The starting design is a nanobody modelled against reactive intermediate/imine deaminase, with its binding loops resting on a target loop and the helix beside it.

Target sequence: MKKAVIRTEKGFLSPSPLSQAVRAGGLIFISGQVPVDSKTRQVVSEEFAVQTRFVLESLKGIMDAAGGSLSQIVKTTVFLTDMSRFEEMNQIYREYFPEEPPARTCIGVKELPRKSQVEMEAIALE

Starting nanobody sequence: QVQLQESGGGLVQAGGSLRVSCAASGRTIKDYTMAWFRQAPGKEREFLAAMIGPRVAVYGDSVRGRFTISRDYAKNSVDLQLDGLRPEDTAVYYCAALEGHREKRAAEDFDYWGQGTQVTVSS

The predicted pose of the binder on its target:
Amino acid sequence: MKKAVIRTEKGFLSPSPLSQAVRAGGLIFISGQVPVDSKTRQVVSEEFAVQTRFVLESLKGIMDAAGGSLSQIVKTTVFLTDMSRFEEMNQIYREYFPEEPPARTCIGVKELPRKSQVEMEAIALE
Amino acid sequence: QVQLQESGGGLVQAGGSLRVSCAASGRTIKDYTMAWFRQAPGKEREFLAAMIGPRVAVYGDSVRGRFTISRDYAKNSVDLQLDGLRPEDTAVYYCAALEGHREKRAAEDFDYWGQGTQVTVSS
Repeated sequence: MKKAVIRTEKGFLSPSPLSQAVRAGGLIFISGQVPVDSKTRQVVSEEFAVQTRFVLESLKGIMDAAGGSLSQIVKTTVFLTDMSRFEEMNQIYREYFPEEPPARTCIGVKELPRKSQVEMEAIALE
Repeated sequence: QVQLQESGGGLVQAGGSLRVSCAASGRTIKDYTMAWFRQAPGKEREFLAAMIGPRVAVYGDSVRGRFTISRDYAKNSVDLQLDGLRPEDTAVYYCAALEGHREKRAAEDFDYWGQGTQVTVSS
């Protein structure tokens, strides 16, 4: 069994002990993307919609760096600190997954890093 | 320090289009929130658009759907495409920068400014 690390400035570069994404077994596992600037470590906006787009663009950037596209994502997990934002998240999310969207879990959580309002992780086909 | 130079202003008829550009030097625009503002005579600077990170754009309400911000990392530049121009769009257009990726819309939030480029829209 062999794993390969994927790293790009187009996604969140965490100082924590994790890989941004890992290719293994025909799959790509993408660490939770947060709407945080990697260098300043501050959230990019107080606006939920901007945070959501930033996270989705990070997933896209990581898939681009892997030589693929968002259509290869087969599973997402969406973490929200406020479930009343679920439909707003959906409206933005469907712009990125317009056809045959991945399997999805969306859950409410108490808190996310740096007071982020949204975080997404993903699993994709190689 | 980042230094900013706007270009591309000029005279255009109503309904027309124009593209203004902001060339950055001294630092890569990758490290900044890049924005466009404008200032008409006797008015305060108005937020038009900003790039937050590599691919996220936000727009002021008055220009949504008509103006498009874009960037070119190879040229280290940020452009604003002005479509559907109206006489009330006549103003000096300013490029601005704020270190880091943060949504800010007030002129006082931005630390670096160009000298502006005049856009004049005739009836």

Residues are numbered sequentially along each chain, not by an antibody scheme. In the binder's CDR1, Asp31 forms a salt bridge with target Lys39. In CDR2, Ile52 rests on target Val44, Val56 lies against target Arg53 and Phe54, and Arg55 pairs with target Glu57 and Asp64. In CDR3, His101 contacts target Asp37, Arg102 hydrogen-bonds to target Gln42, and Glu103 hydrogen-bonds to target Val44 and Ser45. This design is the first reference. Every structure and every effect on binding described here comes from computation, not experiment.

## Tryptophan at 52

Would p.Ile52Trp hurt how this binder sticks to the target? Yes, it is predicted to hurt badly. Binder Ile52 makes a hydrophobic contact with target Val44, whereas the variant cannot be placed reliably. The indole may be too bulky for this spot.

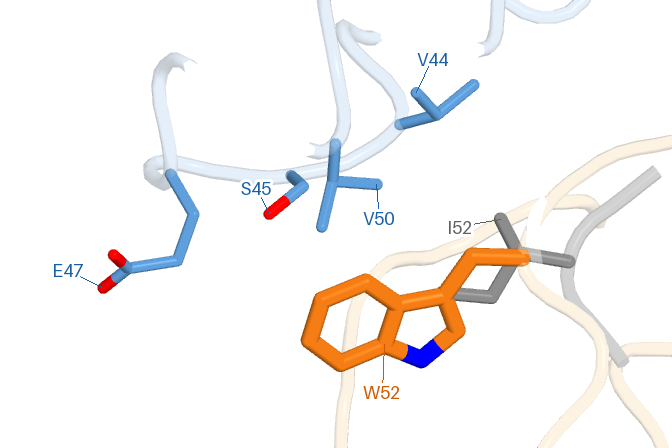
The p.Ile52Trp variant overlaid on the reference pose, with the old side chain gray, the new one orange, and target Val44, Ser45, Glu47 and Val50 blue. The close-ups each come from a single predicted structure, whose polar contacts are dashed; the text counts only contacts that most of the models share.

## Tyrosine at 52

Which word fits the p.Ile52Tyr variant's binding: stronger or weaker? Much weaker, by prediction. Again, the fit against target Val44 gives way to an uncertain placement. Both aromatic results suggest that this position suits a more compact side chain.

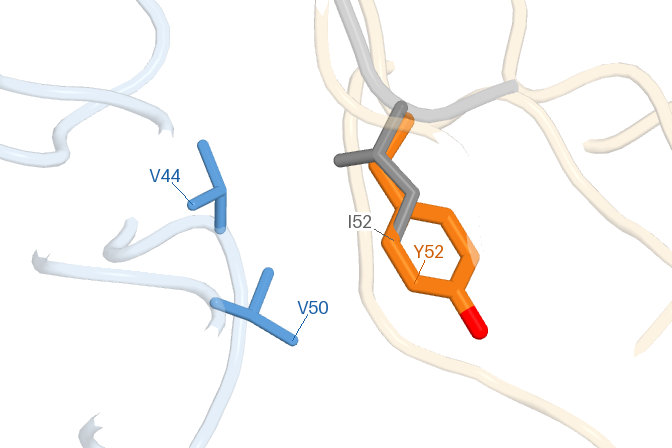
The p.Ile52Tyr variant overlaid on the reference pose, beside target Val44 and Val50.

## Positions 53, 101 and 102

Is the variant with p.Gly53Ser, p.His101Tyr and p.Arg102Ser a weaker or stronger partner? Far weaker, the prediction suggests. The binder changes pose. Its Ser53 leans on target Phe54, which glycine only grazes. Binder Tyr101 trades target Asp37 for a backbone hydrogen bond to Ser45, and binder Ser102 hydrogen-bonds to target Glu47 instead of Gln42. No single mutation can be blamed.

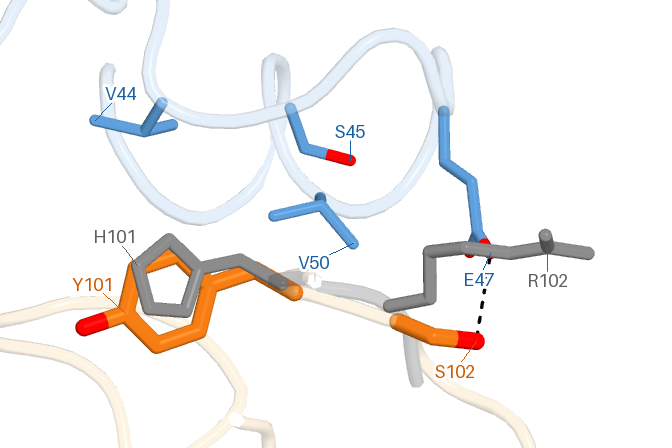
Mutations p.His101Tyr and p.Arg102Ser near target Ser45 and Glu47, with the old binder overlaid on the new pose.

## Isoleucine at 56

Would p.Val56Ile hurt binding? No, the prediction shows no real effect. Binder Ile56 still meets target Arg53 and Phe54 and also reaches Glu57. Meanwhile, binder Arg55 loses both its salt bridge to target Asp64 and its unfavorable closeness to Lys10. These changes may cancel out, and the reference keeps valine.

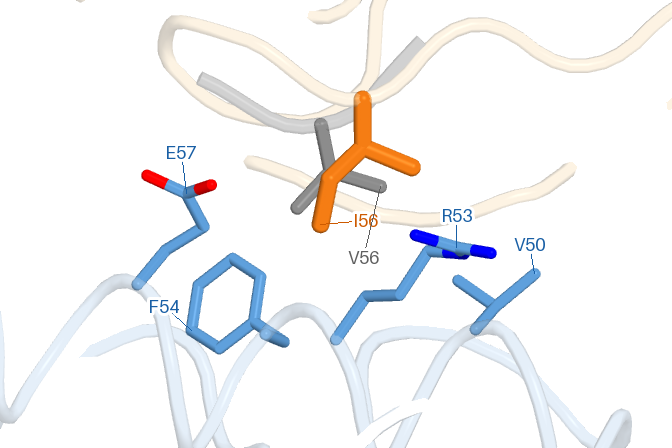
Mutation p.Val56Ile beside target Arg53, Phe54 and Glu57.

## Leucine at 55

Pick the word for binding with p.Arg55Leu: stronger or weaker? Weaker, as computed. Leucine still lies against target Glu57 but cannot form salt bridges with it or Asp64. Those attractions apparently outweigh arginine's repulsion from nearby target Lys10 and Lys60.

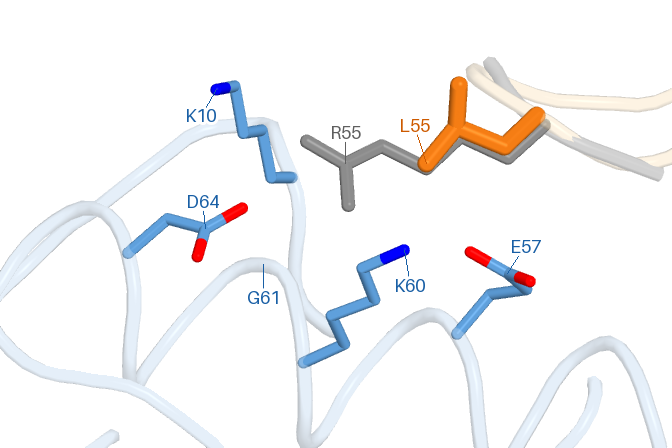
Mutation p.Arg55Leu among target Lys10, Glu57, Lys60 and Asp64.

## Asparagine at 100

Is the p.Gly100Asn variant a weaker or stronger partner? Apparently neither, in the model. Gly100 in CDR3 only brushes target Asp37 and Thr40, while asparagine settles against Thr40. That added contact seems to be worth little, so glycine stays.

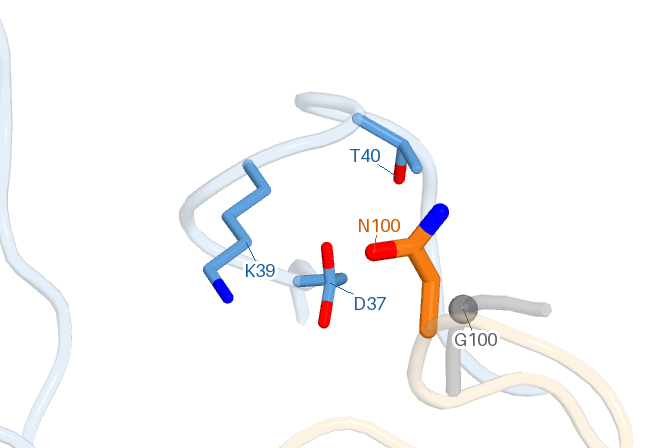
Mutation p.Gly100Asn beside target Asp37, Lys39 and Thr40.

## Positions 52, 55 and 58

Would p.Ile52Thr, p.Arg55Ile and p.Val58Ala together hurt binding? Yes, a large loss is predicted. The variant has no dependable placement. These CDR2 mutations shrink the hydrophobic surface offered to target Val44, remove the charge facing Glu57 and Asp64, and shorten a side chain that skims Val50. Any of them could contribute.

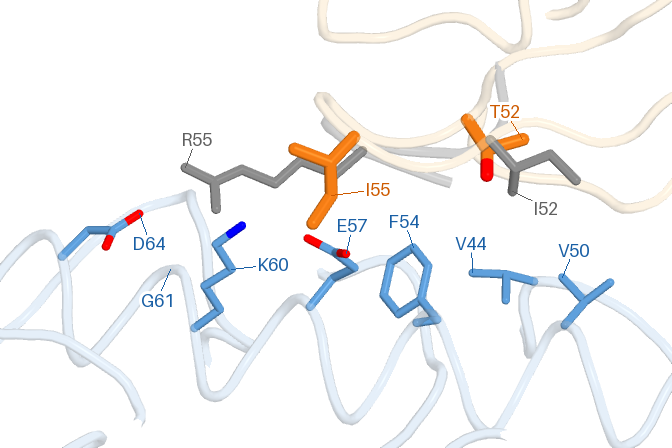
Mutations p.Arg55Ile and p.Ile52Thr overlaid on the reference pose, near target Val44, Glu57 and Asp64.

## Positions 55, 56 and 102

Which describes binding with p.Arg55Tyr, p.Val56Met and p.Arg102Pro: stronger or weaker? Much weaker, by prediction. The new contacts are uncertain. Tyrosine cannot reproduce binder Arg55's salt bridges, methionine needs more room near target Arg53 and Phe54, and proline cannot donate a hydrogen bond to target Gln42. Their separate effects are unknown.

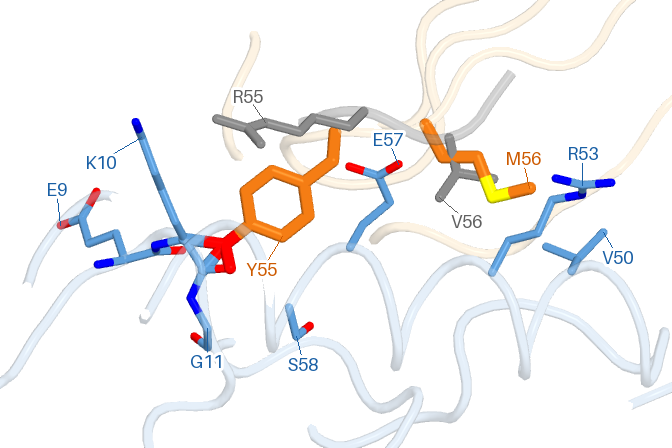
Mutations p.Arg55Tyr and p.Val56Met near target Lys10, Arg53 and Glu57.

## Arginine at 56

Does p.Val56Arg make a weaker or stronger partner? A far weaker one is expected. Valine sits against target Arg53 and Phe54, but the variant finds no convincing fit. A long, positive side chain may be both crowded here and repelled by target Arg53.

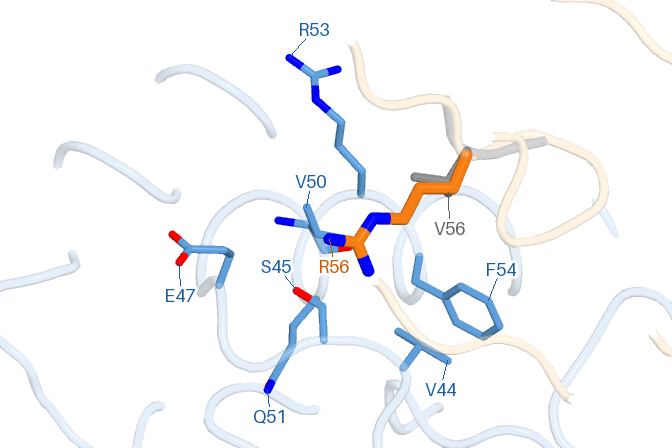
The p.Val56Arg variant overlaid on the reference pose, near target Val50, Arg53 and Phe54.

## Positions 53, 102 and 103

Would p.Gly53Asp, p.Arg102Lys and p.Glu103Asn loosen the binder's hold? Yes, severely, according to the prediction. No reliable arrangement emerges. Aspartate brings charge toward hydrophobic target Phe54, while the CDR3 mutations may disturb hydrogen bonds to target Gln42, Val44 and Ser45. The variant does not separate these possibilities.

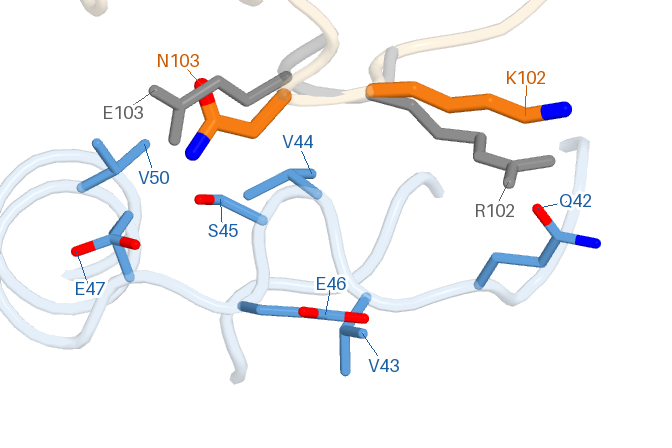
Mutations p.Glu103Asn and p.Arg102Lys overlaid on the reference pose, near target Gln42, Val44 and Ser45.

## Leucine at 101

Pick the word for binding with p.His101Leu: stronger or weaker? Stronger, as computed. Leucine keeps histidine's contact with target Asp37, adds a backbone hydrogen bond to it, and reaches target Phe54, whose ring probably suits a nonpolar neighbor. Elsewhere, binder Lys30 gains a salt bridge with target Glu9. This variant becomes the reference, carrying Leu101 forward.

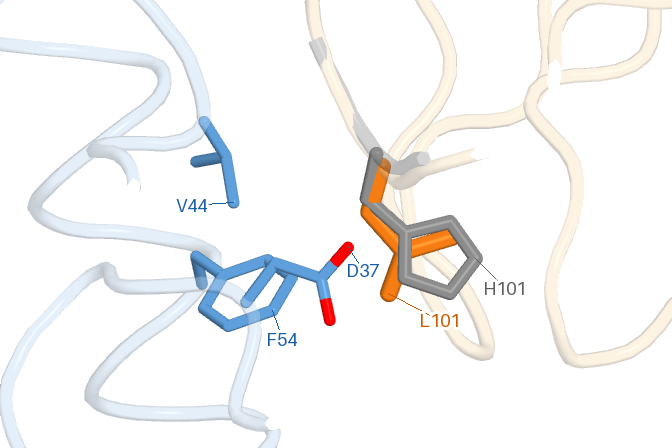
Mutation p.His101Leu among target Asp37, Val44 and Phe54.

## Tyrosine at 105

Is the p.Arg105Tyr variant a weaker or stronger partner? Weaker, the model suggests. Arg105 in CDR3 has no steady target contact, and tyrosine only grazes target Arg53 in an altered pose. The local contacts do not explain the loss.

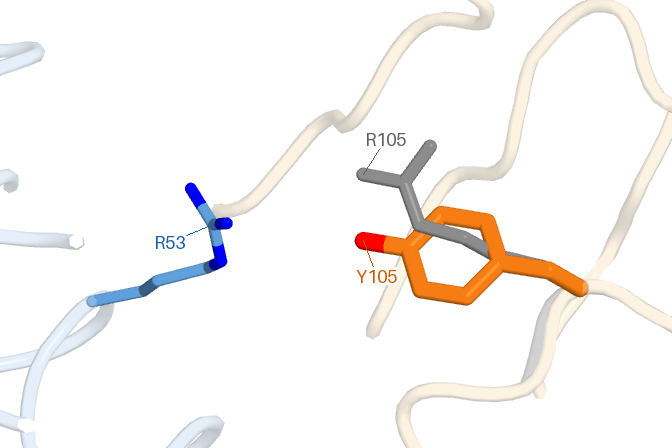
Mutation p.Arg105Tyr near target Arg53, with the old binder overlaid on the new pose.

## Positions 57, 103 and 105

Would p.Ala57Thr, p.Glu103Ile and p.Arg105Tyr hurt binding? Yes, they are predicted to hurt greatly. The variant's placement is unresolved. Of the replaced binder residues, only Glu103 steadily engages the target, at Val44 and Ser45. Yet p.Arg105Tyr is unfavorable alone, so the loss cannot be pinned on isoleucine.

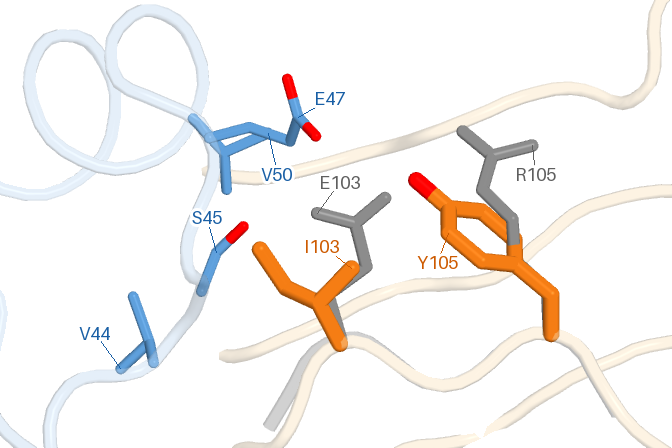
Mutations p.Glu103Ile and p.Arg105Tyr overlaid on the reference pose, near target Val44, Ser45 and Glu47.

## Positions 53, 56 and 101

Which word fits binding with p.Gly53Phe, p.Val56Ile and p.Leu101Phe: stronger or weaker? Far weaker, by prediction. Binder Phe53 presses against target Phe54 and Glu57, and binder Ile56 keeps valine's neighbors. Binder Phe101, however, retains target Asp37 but loses Phe54. Binder Arg102 swaps the reference's salt bridge to target Glu46 for contact with Gln42, and binder Asp31 loses its packing against target Lys39. The added rings may crowd the interface.

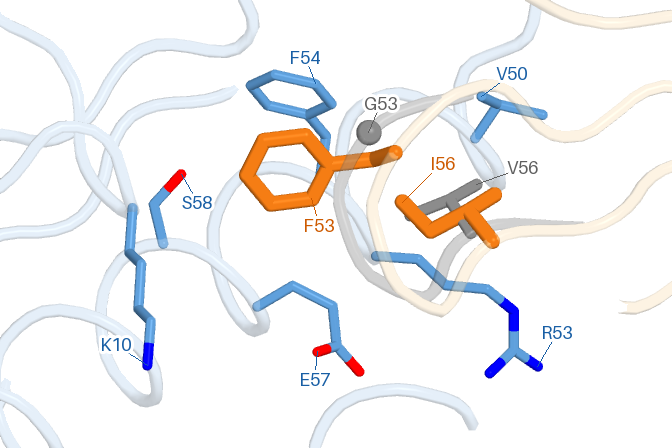
Mutations p.Val56Ile and p.Gly53Phe beside target Arg53, Phe54 and Glu57.

## Tyrosine at 56

Does p.Val56Tyr make a weaker or stronger partner? A much weaker one, as modelled. The reference's valine nestles among target Arg53, Phe54 and Glu57, whereas the variant has no trustworthy fit. With isoleucine tolerated and arginine disfavored, this suggests a size limit.

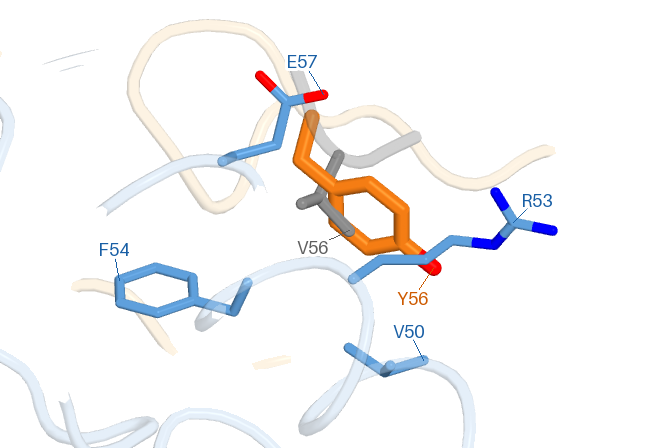
Mutation p.Val56Tyr beside target Val50, Arg53, Phe54 and Glu57.

## Leucine at 31

Would p.Asp31Leu hurt how the binder sticks? Yes, it is predicted to hurt. Aspartate lies against target Lys39 and pairs with its charge, while leucine scarcely reaches it. The salt bridge from binder Lys30 to target Glu9 also disappears, so lost charge pairing is the likely cause.

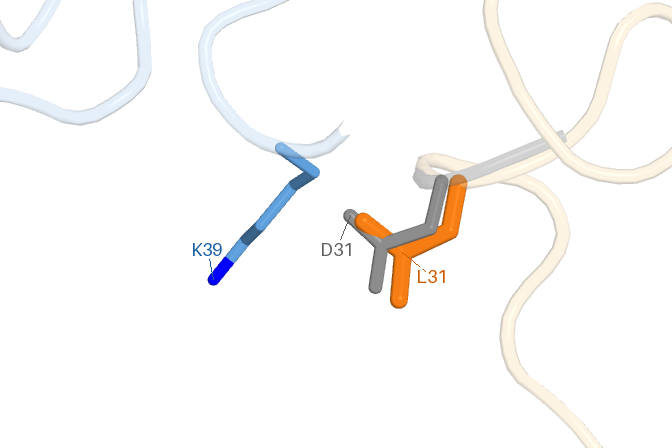
Mutation p.Asp31Leu beside target Lys39.

## Positions 31, 102 and 103

Pick the word for binding with p.Asp31Asn, p.Arg102Lys and p.Glu103His: stronger or weaker? Much weaker, as computed. The variant cannot be positioned with confidence. Asparagine lacks the charge that pairs with target Lys39. The CDR3 mutations may also upset the reference's contacts along target Val44, Ser45 and Glu46, though the individual costs are unknown.

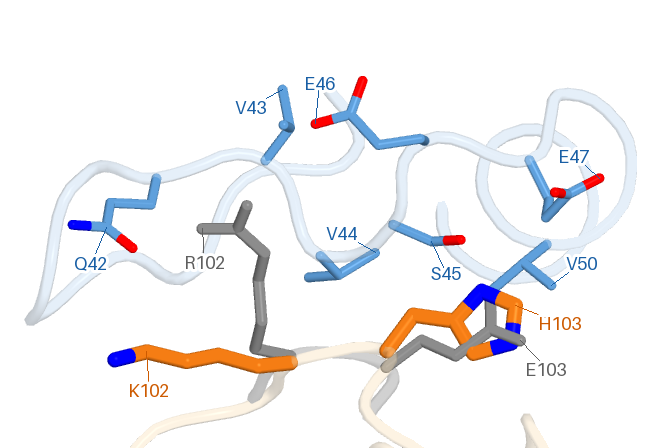
Mutations p.Glu103His and p.Arg102Lys overlaid on the reference pose, near target Val44, Ser45 and Glu46.

## Positions 53, 103 and 110

Is the variant with p.Gly53Leu, p.Glu103Ile and p.Phe110Tyr a weaker or stronger partner? Stronger, the prediction suggests. Binder Leu53 rests on target Phe54, which glycine hardly reaches. Binder Ile103 gives up the hydrogen bond to target Ser45 but still lies against it and keeps the backbone hydrogen bond with Val44. Neither side chain at binder position 110 steadily meets the target.

Elsewhere, binder Ile52 gains contact with target Phe54 as binder Val56 loses it, and binder Arg105 forms a salt bridge with target Glu47. Better hydrophobic coverage may explain the gain, but no mutation can take sole credit. All three enter the reference.

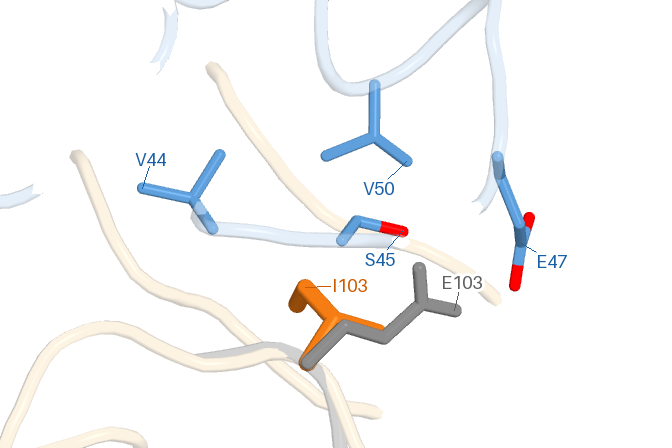
Mutation p.Glu103Ile beside target Val44, Ser45, Glu47 and Val50.

## What this target wants

The best design carries p.Gly53Leu, p.His101Leu, p.Glu103Ile and p.Phe110Tyr. Its predicted binding is far better than the starting design's, and its interface is modelled with confidence.

Final nanobody sequence: QVQLQESGGGLVQAGGSLRVSCAASGRTIKDYTMAWFRQAPGKEREFLAAMILPRVAVYGDSVRGRFTISRDYAKNSVDLQLDGLRPEDTAVYYCAALEGLRIKRAAEDYDYWGQGTQVTVSS

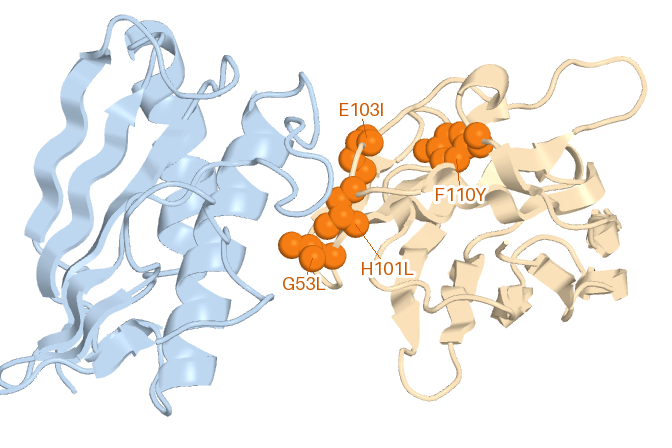
The whole final complex, with the target pale blue, the binder pale orange, and side chains that differ from the start as orange spheres.

The predictions favor medium-sized aliphatic side chains around target Phe54 and Val44, supplied by binder Ile52, Leu53 and Leu101. Of the new residues, only Leu101 is shown to help on its own. Next to target Arg53, binder position 56 suits valine or isoleucine.

Around this hydrophobic center, they favor complementary charges: binder Asp31 against target Lys39, binder Arg55 against target Glu57 and, with less direct support, binder Arg105 against target Glu47. CDR3 holds the target loop through hydrogen bonds from binder positions 101, 102 and 103 to target Asp37, Gln42 and Val44, respectively. The bond at 103 runs between backbones, so it does not require a polar side chain.

The predictions argue against large aromatics at binder position 52, arginine or tyrosine at 56, tyrosine at 105, and replacing the charges at 31 or 55 with leucine. Phenylalanines at 53 and 101 also look unfavorable, though that evidence comes only from a combined variant.